A protein surface that mixes exposed aromatic rings with charged side chains poses a double problem: a binder must cover the rings while giving the nearby charges either a partner or access to water. Our example is a helical site on an archaeal protein annotated as Regulator of RpoS, approached by an 85-residue minibinder. All structures and binding effects described here come from a prediction model, with no laboratory measurement behind them.

The target sequence: MAVKTTILIVDDDEEVLSSVKGGMESYDRGYAVDCVKNASECLKYVMQKKPNLILLDIALPDMDGFALRAKLKMTEASDVPVIYVTAKYDYEMTKKMGMLTADDFMAKPINIPELLLRVQKIMVWSCYRRTKKPRRN

The starting binder: METRAELRAELRRLMRERVRELARLEARFREARGLPPPGPPPPTDEEVDENPAAAAAAILPGDPGADEDEIIRELRRLKREELRR

This is the structural model for those sequences.
């Protein structure tokens, strides 16, 4: 069995981790969902493995998610797309962040069908945005 | 009974439609949140037609590295199952 698209979830809430991992993997797609609980673990993760997408909680215990994104920009994961996850009450910060970084966002609780749509879009667009040249045959 | 060429043409049409649908749905979600759509533009119809299997592999269940032949076999299988209903 081939593991295809790797999603890294960064959230200290175990219910969120379990819900998103279970929901994405139950759609019988080639997703591999890895979970880390804080920013330090995320930074260690990307030193070892580059995910295809990061789902990133803003309210992490050791630093906020925007600060983590800035640190990720200095790593091998700088070009990995990010979807921020936020409580509804953080709308103003999320709006500003989406305008500044072109990263996407979702409100908690996470709607799994919407997340899957966002992931599908990102994966499709990336197929045509890589530096690979089209075949000429 | 569909030929390989007909299935390939159908795959191109389906992937053009799915790419357009993904773009429209994202625009609706961004509008609902009061945000402009600042992301990269969608691939063009020409880009999709040049390699429709890439989009299909990213969307369909299974191996995202599947080549065009694998995608067309799966499309033929799904259409056969649809006819049995």
């Amino acid at each position: 069995m081939a593991v295809k698209t790797t999603i890294l979830i960064v959230d200290d809430d175990e219910e969120v981790l379990s819900s998103v991992k279970g929901g994405m993997e139950s759609y019988d797609r080639g997703y591999a969902v890895d979970c880390v609980k804080n920013a330090s673990e995320c930074l260690k993760y990307v030193m070892q493995k580059k995910p295809n997408l990061i789902l990133l909680d803003i309210a992490l215990p050791d630093m906020d998610g925007f600060a983590l994104r800035a640190k990720l920009k200095m790593t091998e994961a700088s070009d990995v797309p990010v979807i921020y996850v936020t409580a509804k009450y953080d709308y103003e910060m999320t709006k500003k962040m989406g305008m500044l970084t072109a990263d996407d966002f979702m409100a908690k609780p996470i709607n799994i069908p919407e997340l899957l749509l966002r992931v599908q879009k990102i994966m499709v667009w990336s197929c045509y945005r890589r530096t690979k040249k089209p075949r000429r045959n | 009974m569909e030929t390989r060429a007909e299935l390939r043409a159908e795959l191109r049409r389906l992937m053009r439609e799915r790419v357009r649908e993904l773009a429209r749905l994202e625009a609706r979600f961004r509008e609902a949140r009061g945000l402009p759509p600042p992301g990269p533009p969608p691939p063009t119809d020409e880009e999709v037609d040049e390699n429709p299997a890439a989009a299909a592999a990213a969307i369909l269940p299974g191996d995202p590295g599947a080549d065009e032949d694998e995608i067309i076999r799966e499309l033929r299988r799904l259409k056969r199952e649809e006819l049995r209903r």

At the start, binder helix 1 lies along target L117, Q120, K121 and W125. A proline-rich loop continues over target W125 and R129, and helices 2 and 3 flank target Y128, with helix 3 also reaching M123 and V124. Each design mutates the best binder so far, which we call the template.

We begin with R33K/A58G, which our computational screen predicts to weaken binding. The model cannot place this variant reliably. R33, in helix 1, has no stable partner, while A58, in helix 3, rests on target M123 and V124. Glycine removes that methyl group and tends to loosen helices, a plausible cost, though the two mutations cannot be separated.

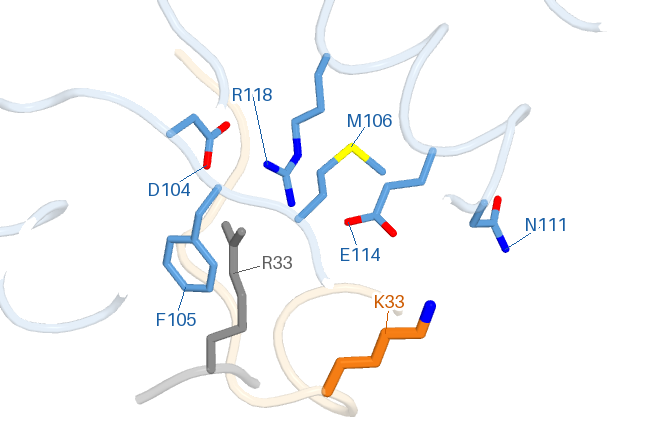
R33K overlaid on the template pose near target E114 and R118, with the old side chain gray, the new one orange and target residues blue. Here and below, any dashes link polar atoms that lie close in one sampled model; the description keeps to bonds found in a majority of the models.

For R18E/F29L/E50D/L60Y, predicted affinity falls far below the template's, and the docking becomes uncertain. Binder E50 and L60 have no lasting contacts to lose. In helix 1, however, R18 hydrogen bonds to target Q120 and F29 covers target E114 and L117, so reversing one's charge and shrinking the other may disturb the helix at two points.

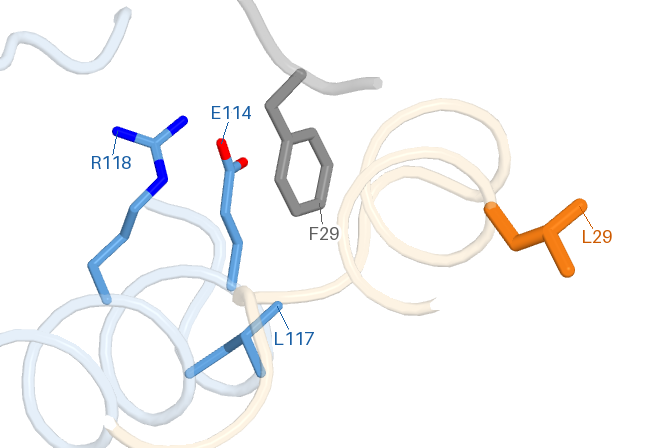
F29L overlaid on the template pose beside target E114, L117 and R118.

F29W/R33L/G34I/A58W is expected to make the binder stick far less tightly. No dependable complex emerges. Bulky tryptophans replace both contacting residues, F29 and A58, and a rigid isoleucine replaces a loop glycine. Crowding or backbone strain could be responsible.

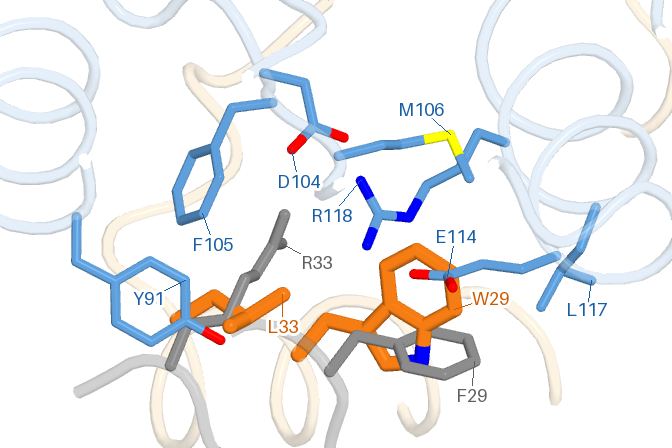
F29W and R33L overlaid on the template pose near target F105, E114 and L117.

Our screen predicts that F29L/E50K weakens binding greatly, again leaving the placement unresolved. Leucine offers target E114 and L117 less surface than phenylalanine, but the charge reversal in helix 2 could also matter. Both designs containing L29 alter position 50 too, so neither isolates it.

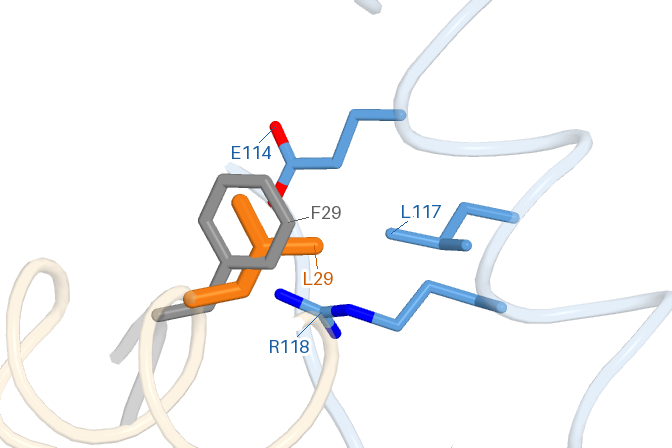
F29L overlaid on the template pose, with target E114, L117 and R118.

With V48I alone, computed affinity drops steeply. V48, in helix 2, only grazes target Y128, and the variant has no trustworthy pose. So faint a contact does not explain why one extra carbon costs so much.

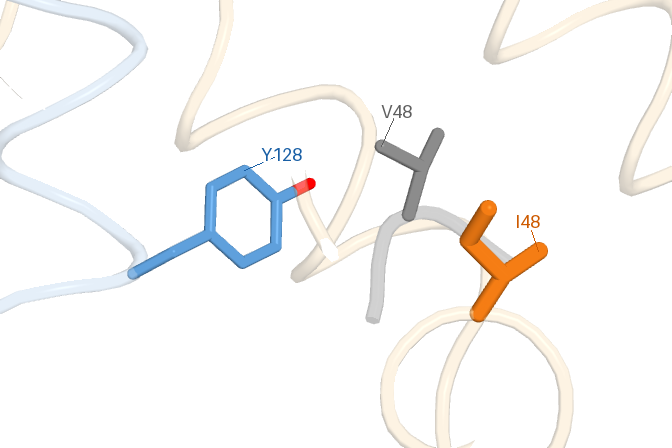
V48I overlaid on the template pose next to target Y128.

Put simply, V19A/L22A/A23I/A58V should give a much looser complex, by the model's estimate. Binder V19 and A23 lie against target W125, and L22 against L117, Q120 and K121. Trimming two of these while enlarging A23 and A58 probably spoils the nonpolar fit, and no clear binding mode remains.

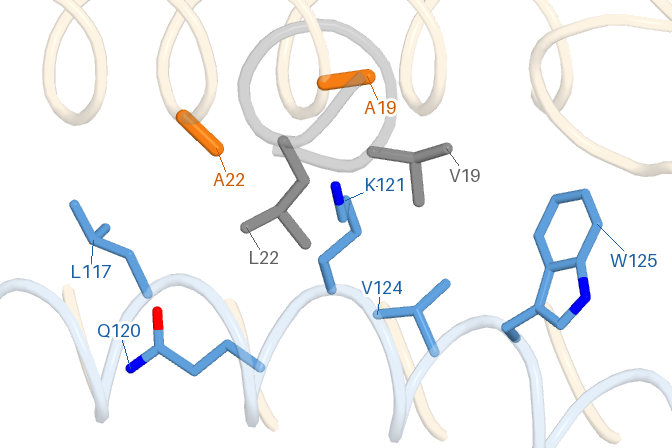
L22A and V19A with target L117, Q120, K121 and W125.

P41M is predicted to weaken binding severely, leaving the binder without a settled position. This loop proline hydrogen bonds to target R129 through its backbone. Methionine could make the same bond, so the likelier loss is the proline ring, which restricts the loop's shape.

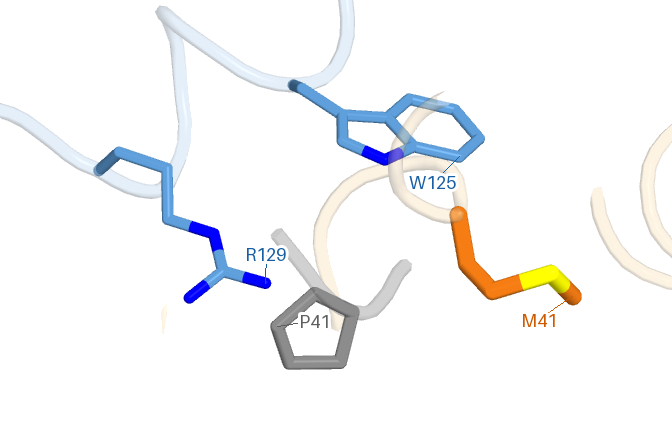
P41M overlaid on the template pose near target W125 and R129.

Modelled affinity for P43L/E50M/A54L/A55K is greatly diminished, and the pose is unreliable. Binder P43 touches both target W125 and Y128, A55 sits against Y128, and A54 brushes C127 and Y128. Three larger side chains around one tyrosine may leave it too little room.

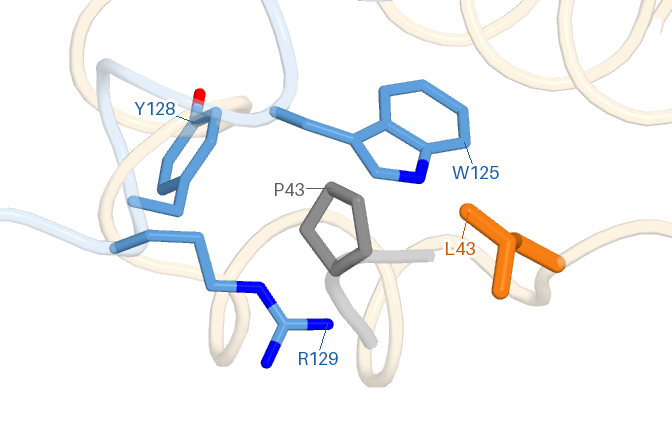
P43L overlaid on the template pose with target W125, Y128 and R129.

F29I is expected to make the binder hold on more tightly, and it becomes the template. Isoleucine keeps the contact with target E114 but gives up L117, and binder L22 leaves K121. Meanwhile, binder P36 reaches target K95 and the backbone of G62 hydrogen bonds to target T5. The compact, branched side chain may let the whole binder settle differently, bringing its loops into play.

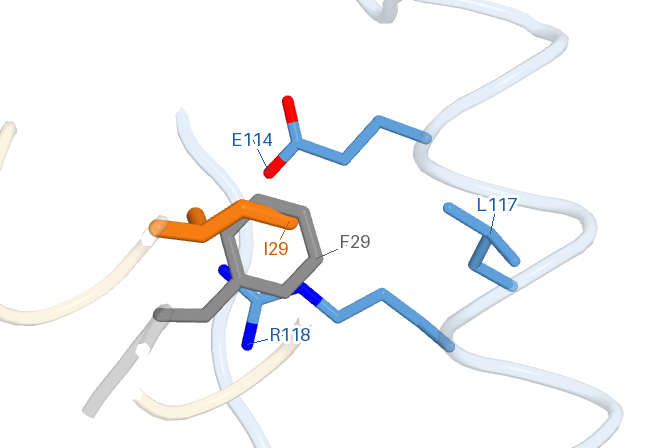
F29I with target E114, L117 and R118.

The screen predicts much weaker binding for E26N/E74R, with no credible docking. In this template, E26 of helix 1 forms a salt bridge with target R118 and lies against K121, although acidic target D104 is also close. Neutral asparagine cannot keep the ion pair, which may explain the loss. E74, in helix 4, has no regular contact.

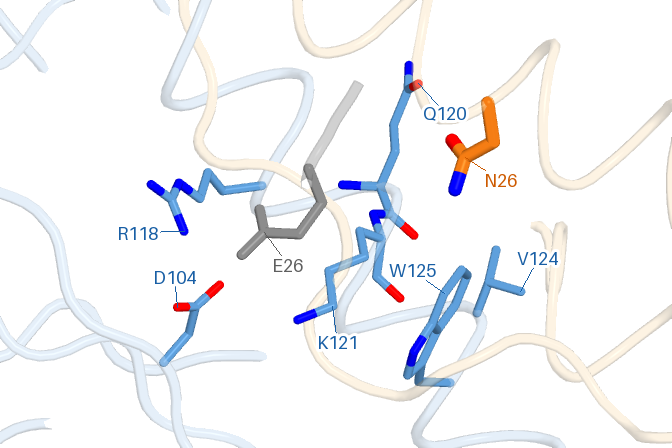
E26N overlaid on the template pose near target D104, R118 and K121.

With E26D/R30L/P40V/V48I, predicted affinity rises far above the template's, and we carry all four mutations forward. The shorter D26 remains near target D104 but now pairs with both R118 and K121. R30 had bridged to D104 while sitting close to those same positive charges; leucine gives up the bridge and removes the repulsion. This tidier charge arrangement is a plausible source of the gain, though no mutation is isolated.

In the loop, V40 lies on target W125, losing proline's contact with A102 and its backbone hydrogen bond. Binder P52 and A54 gain contacts with target Y128, while A55 moves from Y128 to V124. I48 still only skims Y128. Notice that V48I, so costly alone, is tolerated in this company.

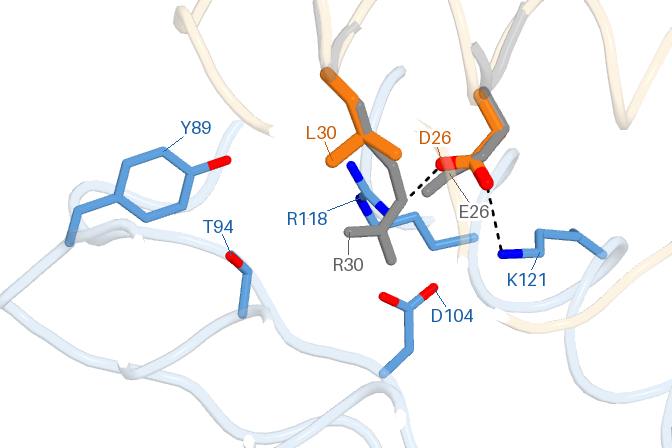
E26D and R30L with target Y89, D104, R118 and K121.

A55W is expected to make the binder stick much less well. Alanine nestles against target V124 and C127, whereas tryptophan finds no stable partner, and the backbone hydrogen bonds from binder N51 and P52 to target Y128 disappear. A few contacts form elsewhere, but the ring seems too large for this close approach.

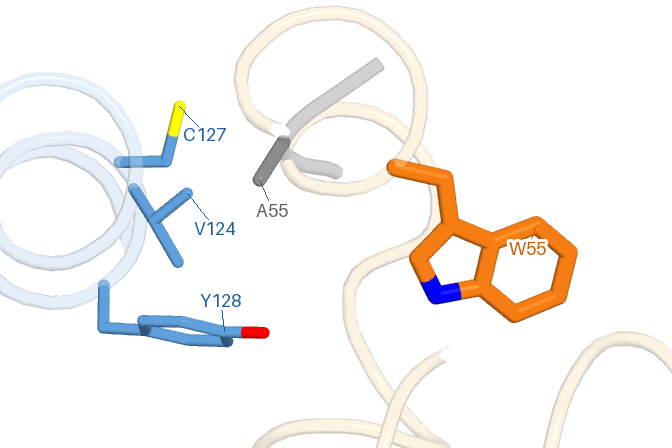
A55W with target V124, C127 and Y128.

In our screen, D26E/V40R is predicted to reduce binding sharply, and the model finds no convincing pose. Glutamate keeps the charge but lengthens the side chain that pairs with target R118 and K121. Arginine replaces a nonpolar contact on target W125 and brings a positive charge toward R129. Either change could be to blame.

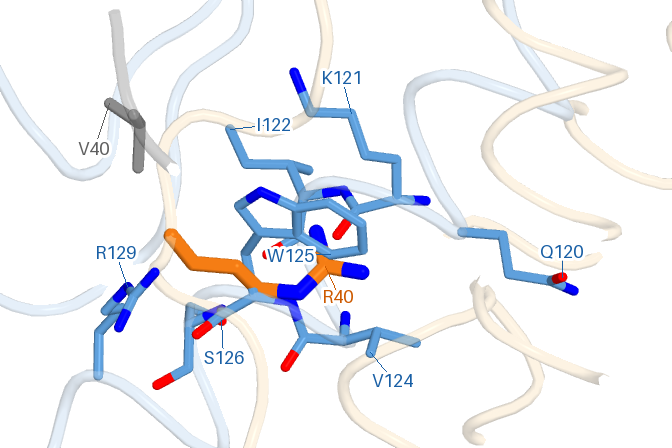
V40R overlaid on the template pose near target K121, W125 and R129.

For V40Y/D63L, computed affinity improves, making this the new template. Valine touched only target W125; tyrosine spans A102, W125 and R129 and restores the backbone hydrogen bond to W125. Binder P41 also bonds to W125, and A55 trades target V124 and C127 for a backbone bond to Y128, as P52 loses its own. Loop residue L63, replacing an unengaged aspartate, scarcely reaches target T5. The broad aromatic ring therefore looks the likelier contributor, although the mutations arrive together.

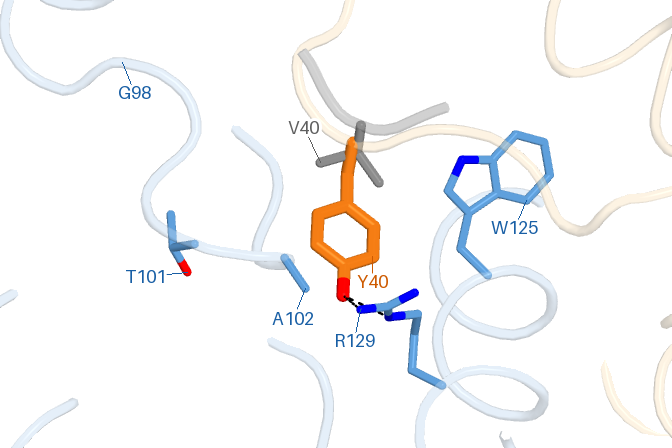
V40Y with target A102, W125 and R129.

P36S/P41V/E47K/P64F should leave the binder far less firmly attached, according to the model, which cannot settle on a complex. All four positions make contacts: P36 with target Y91 and T94, P41 with W125, E47 with Y128, and P64 with V3, K4, T5 and N52. Removing three prolines probably sacrifices loop rigidity as well as packing.

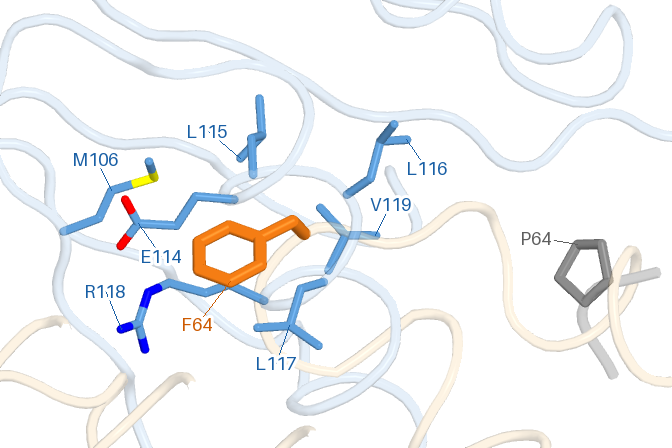
P64F overlaid on the template pose, with target M106, E114, L117 and R118.

L35I/L63R is predicted to weaken binding markedly. Yet I35, in the loop after helix 1, keeps leucine's contact with target Y89 and adds F105, while R63 only brushes T5, as leucine did. The contacts do not account for this result.

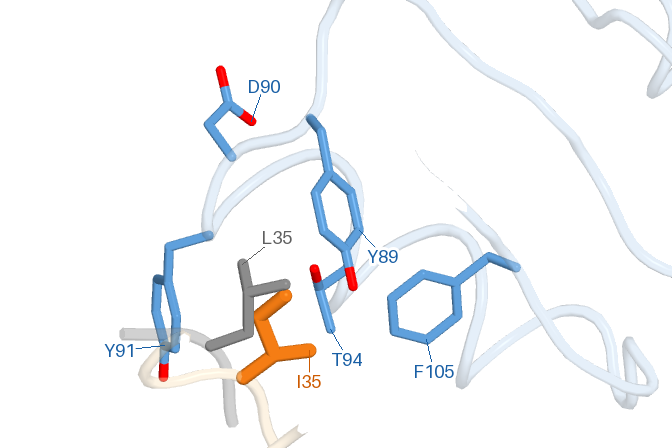
L35I with target Y89, Y91 and F105.

Modelled affinity for L25M/D26N/G39A/P41G falls steeply, and the binder shifts on the target. M25 loses leucine's contact with target L117, N26 loses both salt bridges, and G41 loses the hydrogen bond to W125, while A39 only grazes Q120. Binder I29, P36 and Y40 also leave target E114, T94 and R129, respectively. Neutralizing the acid while altering the loop's flexibility plausibly releases two anchors at once.

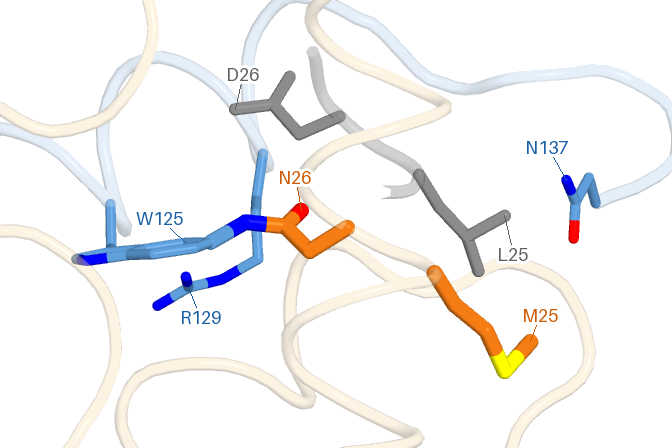
D26N and L25M, with the old binder overlaid on the new pose and target W125, R129 and N137 drawn.

The best design overall is the template produced by V40Y/D63L, which carries E26D/F29I/R30L/P40Y/V48I/D63L relative to the start. It is predicted to bind far better than the starting binder, through a confidently modelled interface.

Its sequence: METRAELRAELRRLMRERVRELARLDARILEARGLPPPGYPPPTDEEIDENPAAAAAAILPGLPGADEDEIIRELRRLKREELRR

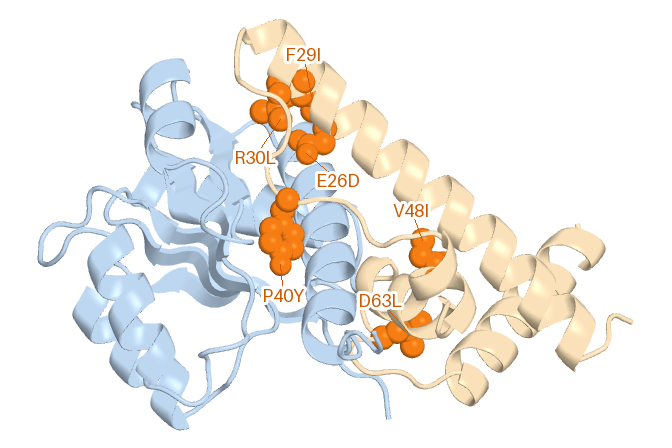
The final complex, with the target pale blue, the binder pale orange and side chains that differ from the start as orange spheres.

What does this target want? The predictions favor a nonpolar cover for target W125, built from binder V19, L22, A23, an aromatic Y40 and prolines 41 to 43. Around target Y128 and V124 they favor close approach, with small residues at binder positions 55 and 58 and backbone hydrogen bonds from N51 and A55. Target R118 and K121 are best met by a short acid at position 26, with an uncharged neighbor at 30, though those two gains come as a package. Along helix 1, leucines 22 and 25 cover target L117, isoleucine suits position 29, and R18 and R33 pair with target Q120 and E114. Binder L35, P36, P61 and P64 extend the interface at its edges.

The predictions disfavor a bulky residue at 55 and the replacement of P41. On the weaker evidence of combined mutations, they also argue against neutralizing position 26, placing a positive charge at 40, or trimming the nonpolar face of helix 1. Even a conservative mutation needs checking in each new template, since its predicted effect can depend on the mutations around it.